The target is the Gnk2-homologous domain of cysteine-rich receptor-like protein kinase 19 from Arabidopsis thaliana.

Target sequence: TDGGMFMQSARNPLSVKQDQFRDLVLTPMNLAAVEAARSFKKWAVRKIDLNASQSLYGMVRCTPDLREQDCLDCLKIGINQVTYDKIGGRILLPSCASRYDNYAF

Starting nanobody, numbered sequentially along the chain: EVQLVESGGGLVQPGRSLTLSCAASGFSVDYYQVGWYRQAPGKQRELVAAIIGSLITYADSVKGRFTISRDNAKNSIYLQMNSLRPEDTALYYCARSYNYIGGKRYVWGQGTQVTVSS

Computed backbone of the complex, before any changes:
């Protein structure tokens, strides 16, 4: 890994193609990263509707002491390291974390 | 449709400068690792510069001479090439990279030619 701990959870097969799945998850996770980086709380969440019956839940967070740009850079690195080939994934870096799963956590 | 379109190449004399541009569509340059690569005749394609967030990586051969930048409003990346040398002659590509099972994958532009000669 590039200075962090990366974990993926294997879950039920997805109903969408992997390339479409990546874009469906990556976009809201990047928007959450901007929101978290700008906020005092340094975290943000997203519900990601894949279709009428399937949703994912995403969360990003930074340690509260990070400046806006440092938080955003950390989150972008983590988000871009996921292969997006599983129903869930977690990236744990020293100063930030991101996660998505098919259940609310 | 994901597209990357390079421009700004040309024939220049050694020591001169050029600016390459890459317009992206179908994705946000702010969301992915994006960068410039080059391929000289008979050589393998090599990284020149890449950017993710505010973090930038340069190949050793161009450090101090080339500068990558990103304009999120125009969804574009640029490569300022100063103090050009004949060995910088190559086809320059803009690319988006991402991880995939079994390695890294890229989306490539068509490339823009840079020729440095007297």

All structures and effects on binding described here are computed predictions, not laboratory measurements.

## Design 1

The binder receives Tyr31→Leu in CDR1 and Ile52→Gln in CDR2. In the starting baseline, Tyr31 rests on target Thr27 and Asn30 and makes a backbone hydrogen bond to Asn80, while Ile52 lies against target Lys76 and Asn80. With both replacements, the binder's predicted hold loosens. Losing either the ring or the nonpolar packing at 52 could be responsible.

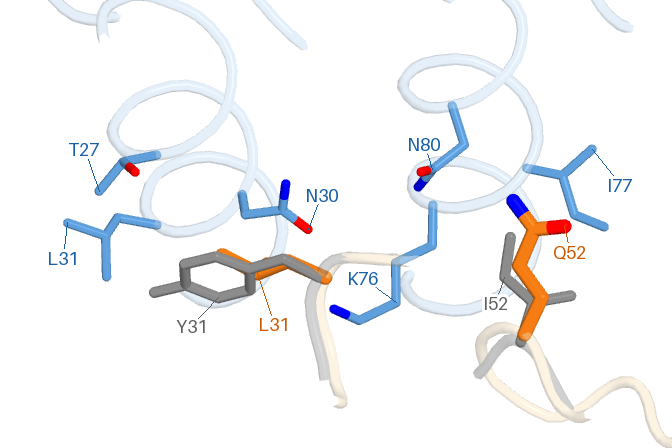
Tyr31→Leu and Ile52→Gln on the baseline pose near target Thr27, Asn30, Lys76 and Asn80, with old side chains gray, new ones orange and target residues blue. Here and below, any dashes link polar atoms that lie close in one sampled model; a bond that most other predictions lack is treated as absent in the text.

## Design 2

Tyr31→Ser alone removes the binder ring that covers target Thr27 and Asn30. The model expects diminished binding. Serine is probably too small to cover the same helical surface.

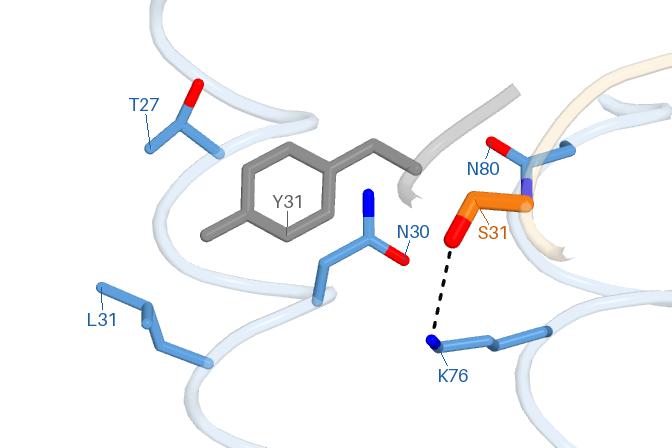
Tyr31→Ser beside target Thr27, Asn30 and Asn80.

## Design 3

Ile52→Val shortens the binder side chain against target Lys76 and Asn80. Asn99→Tyr replaces a CDR3 residue that touches target Gln81 and hydrogen-bonds to its backbone. Predicted affinity goes down. Reduced packing or a lost amide hydrogen bond could each account for this.

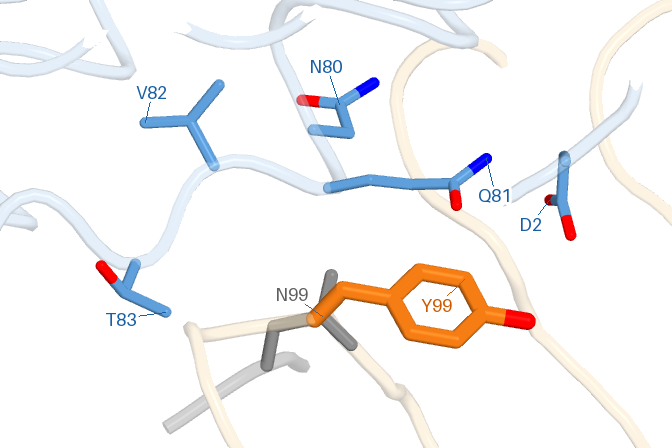
Asn99→Tyr near target Gln81, Val82 and Thr83.

## Design 4

The binder takes Tyr32→Arg and Tyr100→Asn. Tyr32 hydrogen-bonds to target Asp23 and leans on Leu26, whereas Tyr100 only grazes target Gln18, Arg22 and Thr83. The modelled grip on the target weakens. Arginine might pair with Asp23, but it also brings positive charge near target Arg22; its effect cannot be separated from the change at 100.

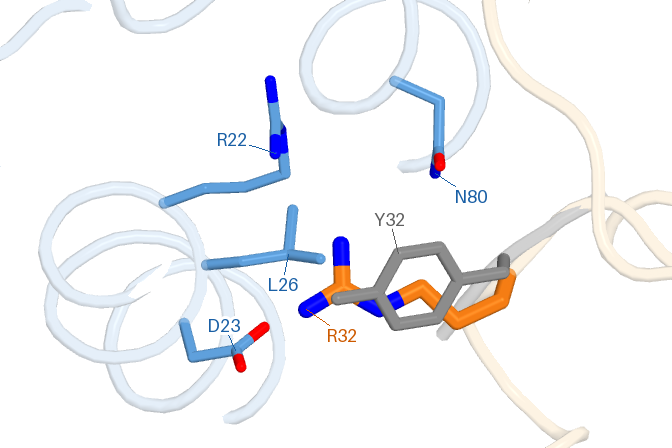
Tyr32→Arg overlaid on the baseline pose, with target Arg22, Asp23 and Leu26.

## Design 5

Ser54→Tyr enlarges a binder residue that touches target Gln69 and hydrogen-bonds to Asp73 through both backbone and hydroxyl. Binding is expected to diminish. Tyrosine keeps a hydroxyl, but probably holds it too far out to serve the same carboxylate.

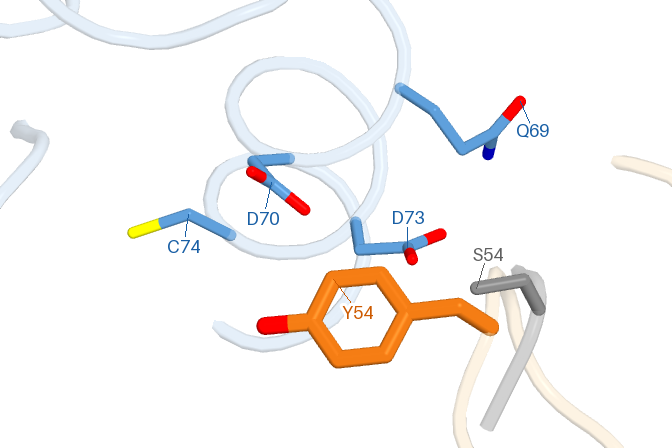
Ser54→Tyr on the baseline pose, near target Gln69 and Asp73.

## Design 6

Tyr98→Leu and Tyr100→Leu remove two rings from the binder's CDR3, the first lying against target Arg22 and the second skimming the surface nearby. Predicted affinity falls. An aromatic face may suit arginine's flat, charged end better than leucine does, although either replacement could be the cause.

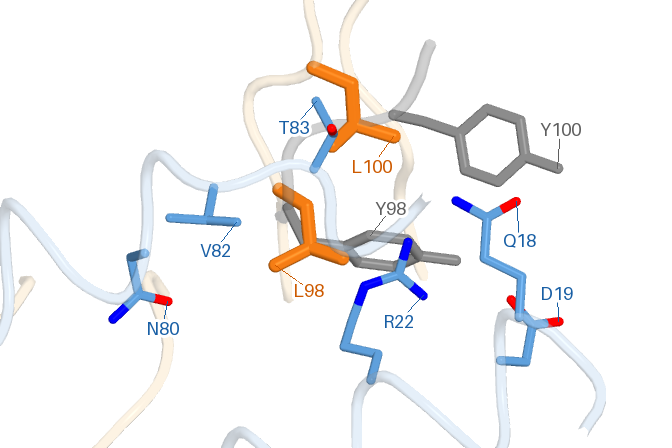
Tyr98→Leu and Tyr100→Leu on the baseline pose, with target Gln18, Arg22 and Thr83.

## Design 7

Tyr100→Trp puts a larger ring where the binder brushes target Gln18, Arg22 and Thr83. The computed hold slackens. No reliable pose emerges to explain why, though this part of the loop may have little room for extra bulk.

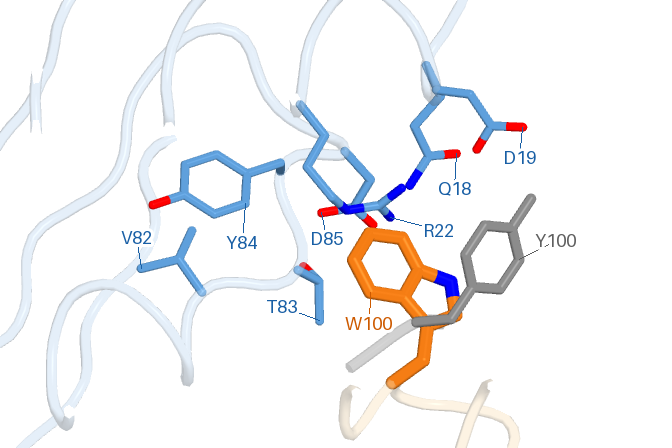
Tyr100→Trp overlaid on the baseline pose near target Gln18, Arg22 and Thr83.

## Design 8

Tyr98→Asp exchanges the binder ring against target Arg22 for a carboxylate. Given this replacement, the model expects poorer binding. Opposite charges attract, but the short aspartate may neither reach the arginine nor replace the ring's broad contact.

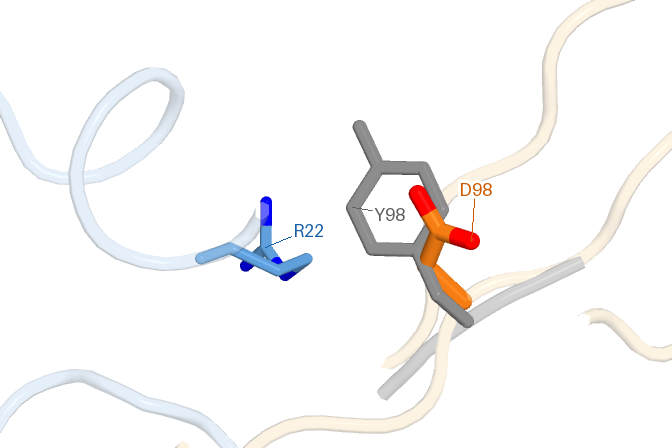
Tyr98→Asp on the baseline pose beside target Arg22.

## Design 9

Tyr31→Phe removes the hydroxyl from the binder ring on target Thr27 and Asn30, and Tyr100→Gly removes the side chain grazing target Gln18, Arg22 and Thr83. Predicted affinity rises sharply, and this design becomes the baseline.

Phe31 keeps the earlier contacts and adds target Leu26, Gly100 makes only glancing contact, and binder Tyr32 now meets target Arg22. Phenylalanine may favor the nonpolar leucine, and glycine may let CDR3 settle, but their contributions are not separated.

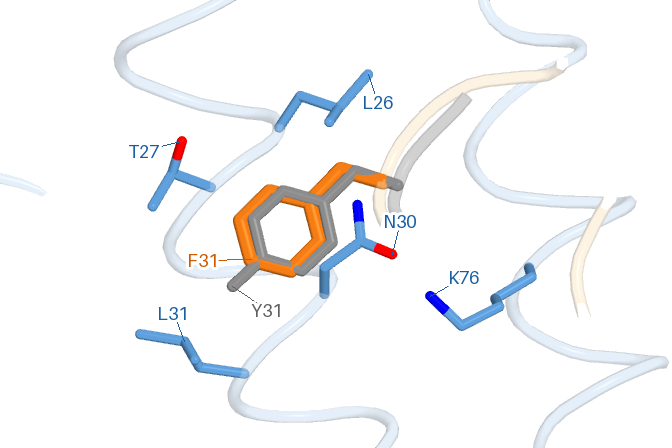
Tyr31→Phe with target Leu26, Thr27 and Asn30.

## Design 10

Phe31→Gln replaces the binder ring spanning target Leu26, Thr27 and Asn30. The predicted hold loosens greatly. As with serine, a polar side chain seems a poor substitute for an aromatic face on this helix.

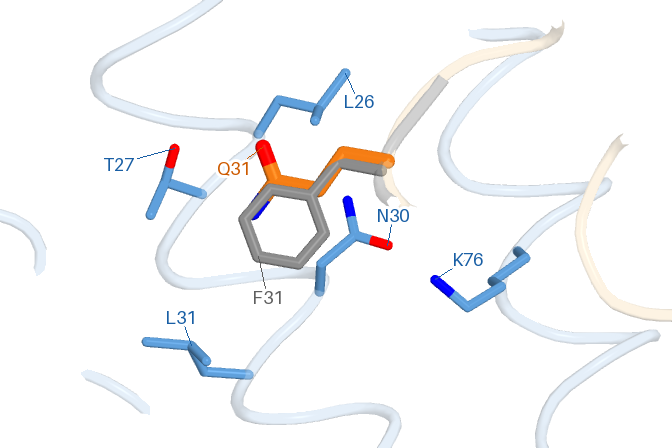
Phe31→Gln on the baseline pose, near target Leu26, Thr27 and Asn30.

## Design 11

Ser54→Leu puts a hydrocarbon where the binder's hydroxyl bonds to target Asp73. The model expects much weaker binding. Leucine cannot supply that hydrogen bond and may also shield the carboxylate from water.

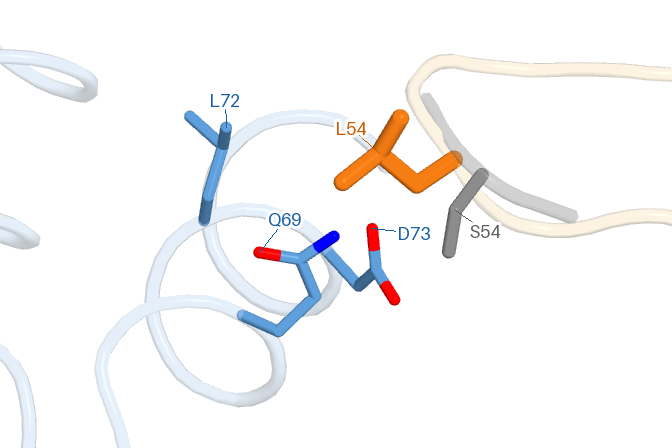
Ser54→Leu beside target Gln69, Leu72 and Asp73.

## Design 12

Ile52→Phe enlarges a binder side chain that, in this baseline, nestles against target Lys76, Ile77 and Asn80. Predicted affinity drops steeply. Nonpolar character alone appears insufficient, and the rigid ring may not fit where the branched chain does.

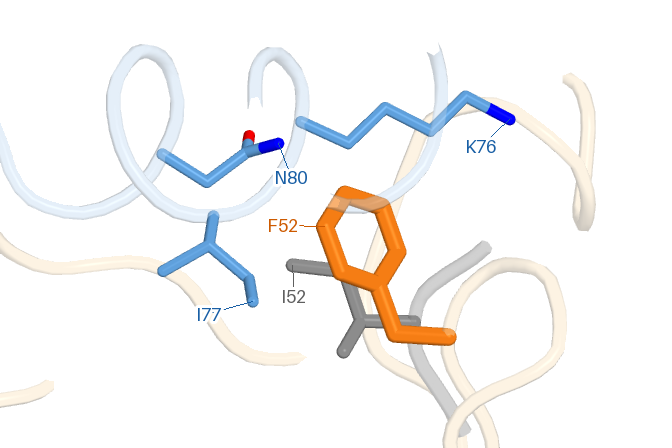
Ile52→Phe with target Lys76, Ile77 and Asn80.

## Design 13

Ser54→Asn offers an amide in place of the binder hydroxyl bonded to target Asp73. The modelled hold weakens.

Asn54 still touches Asp73, but both hydrogen bonds disappear and the pose shifts. Binder Phe31 leaves target Leu26 and Thr27 for Val34 and Lys76, and binder Tyr32 loses target Arg22. Even a modestly longer polar group seems to upset the spacing across the interface.

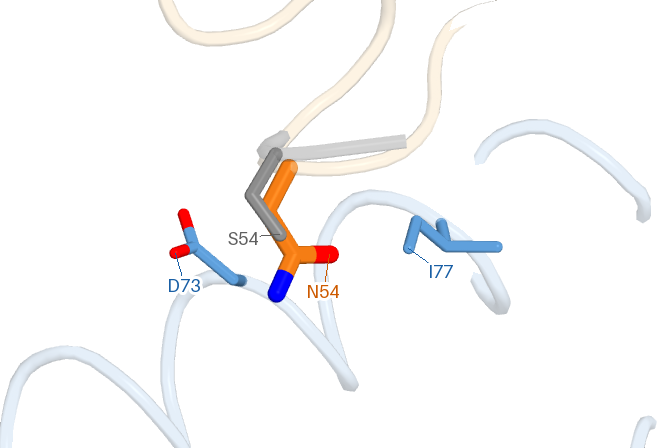
Ser54→Asn near target Asp73 and Ile77, with the baseline binder laid onto the new pose.

## Design 14

The binder receives Tyr32→Phe and Ile101→Met. Tyr32 contacts target Arg22 and Leu26 and hydrogen-bonds to Asp23, while Ile101 rests on target Asp85. Expected binding is greatly diminished. Losing the hydroxyl that serves Asp23 is a plausible cause, though methionine may contribute.

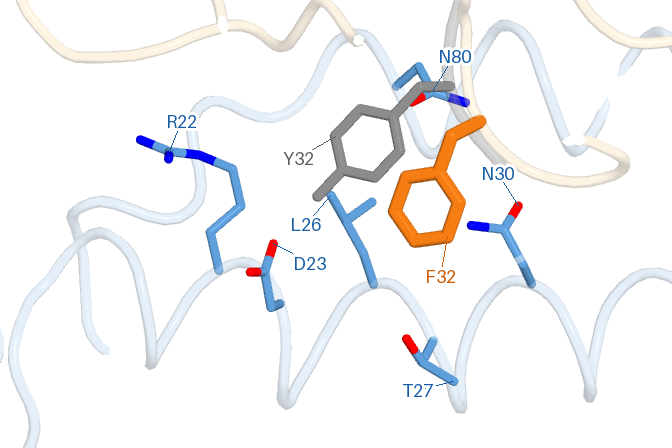
Tyr32→Phe beside target Arg22, Asp23 and Leu26.

## Design 15

Phe31→Tyr returns a hydroxyl to the binder ring on target Leu26, Thr27 and Asn30. Arg105→Tyr changes a CDR3 residue with no lasting target contact. Predicted affinity goes far down. The pose is too uncertain for contacts to explain this; the replacement at 105 might act through loop shape, but it is not tested alone.

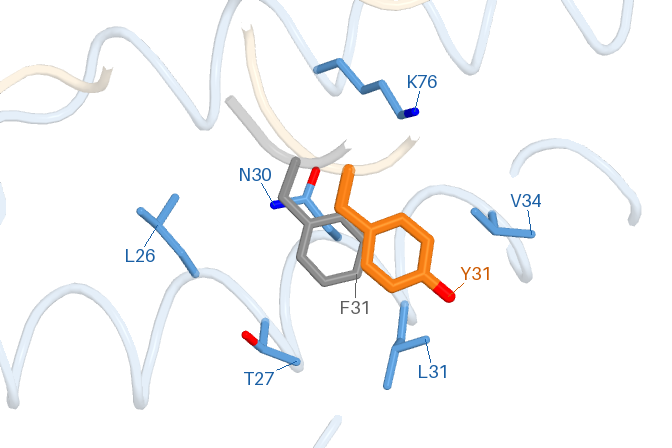
Phe31→Tyr near target Leu26, Thr27 and Asn30.

## Design 16

Ile101→Thr alters the binder side chain resting on target Asp85. The predicted hold tightens, and Thr101 joins Phe31 and Gly100 in the baseline.

Threonine hydrogen-bonds to target Gln18 and Asp85. It keeps isoleucine's branched shape while offering a hydroxyl, which probably suits this polar patch better than hydrocarbon does.

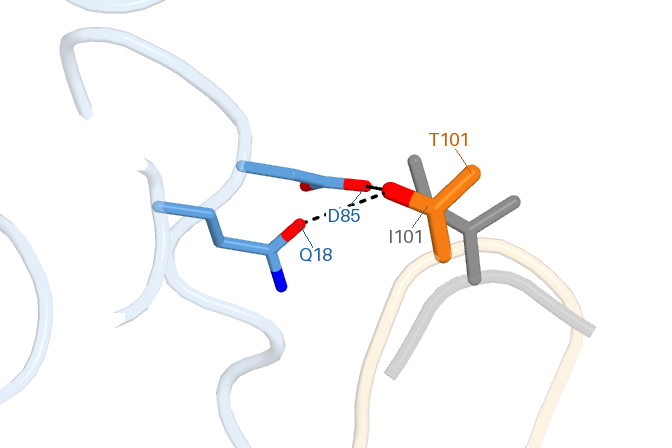
Ile101→Thr with target Gln18 and Asp85.

## Design 17

Gly53→Lys adds a long, positive side chain where the binder only just reaches target Asp73 and Lys76. The model expects binding to suffer severely. Crowding, or repulsion from Lys76, may outweigh any attraction to Asp73.

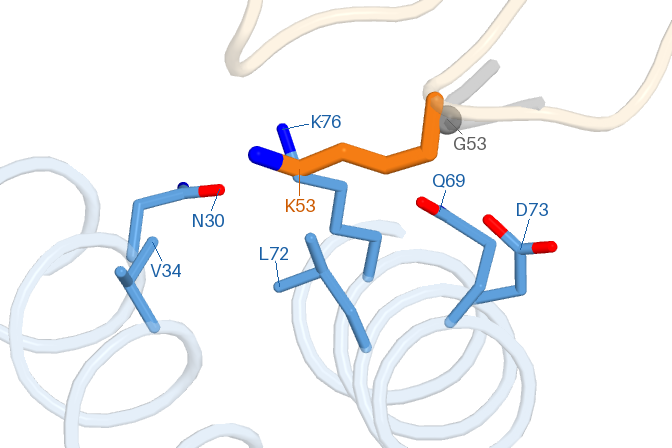
Gly53→Lys overlaid on the baseline pose, near target Asp73 and Lys76.

## Design 18

Phe31→Tyr changes the binder ring on target Leu26, Thr27 and Asn30, while Gly53→Ala adds a methyl group at the faint contact with target Asp73 and Lys76. Predicted affinity goes up, and both replacements enter the baseline.

Ala53 now sits against Asp73 and Lys76. Tyr31 gives up target Leu26, binder Ile52 loses target Lys76, and binder Thr101 loses its bond to target Gln18. The methyl may fill a gap too small for lysine, although neither replacement can be credited alone.

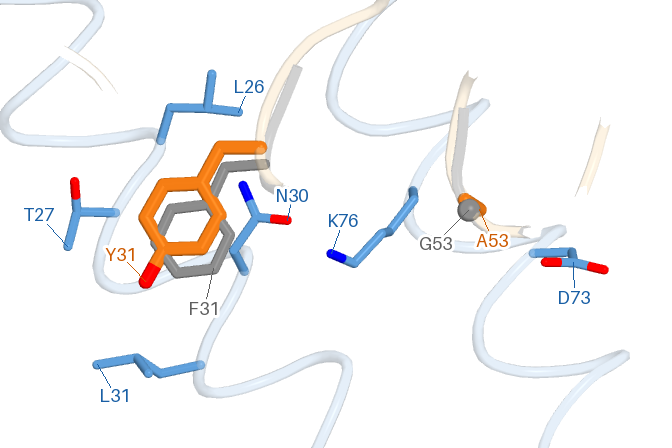
Phe31→Tyr and Gly53→Ala with target Thr27, Asn30, Asp73 and Lys76.

## What the predictions favor

Design 18 is the best overall, with predicted binding far stronger than that of the start. It carries Gly53→Ala, Tyr100→Gly and Ile101→Thr, with position 31 back at tyrosine.

Final sequence: EVQLVESGGGLVQPGRSLTLSCAASGFSVDYYQVGWYRQAPGKQRELVAAIIASLITYADSVKGRFTISRDNAKNSIYLQMNSLRPEDTALYYCARSYNGTGGKRYVWGQGTQVTVSS

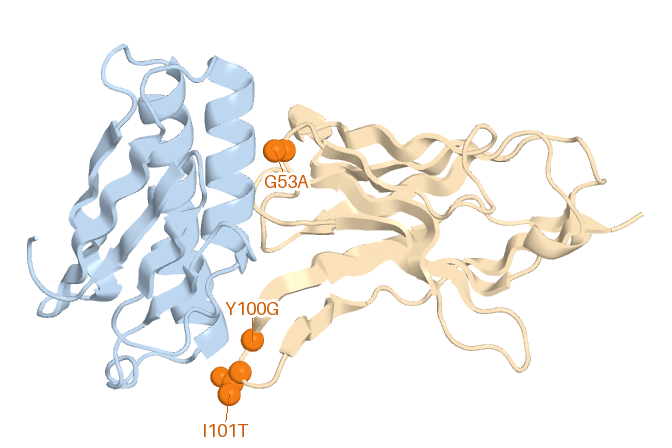
The final complex, with the target pale blue, the binder pale orange and side chains that differ from the start as orange spheres.

In CDR1, the predictions favor tyrosine or phenylalanine at 31, over target Thr27 and Asn30, and tyrosine at 32, bonding to target Asp23. Binder Asp30 forms a salt bridge with target Lys76, though no alternative is tested.

In CDR2, they favor a close fit to the target helix: isoleucine at 52 against Ile77 and Asn80, a small residue at 53, and serine at 54 for its hydrogen bonds to Asp73. Binder Leu55, also never varied, adds packing there.

In CDR3, they favor tyrosine at 98 against target Arg22 and threonine at 101 facing target Asp85. Asparagine at 99, bonded to target Gln81, and glycine at 100 also belong to the best design, but the evidence for each comes from paired replacements.

The predictions disfavor losing the rings at 31 and 98, putting a ring at 52, lysine at 53 or tryptophan at 100, and enlarging serine at 54. A nearby opposite charge on the target does not appear to compensate for a side chain that fits poorly.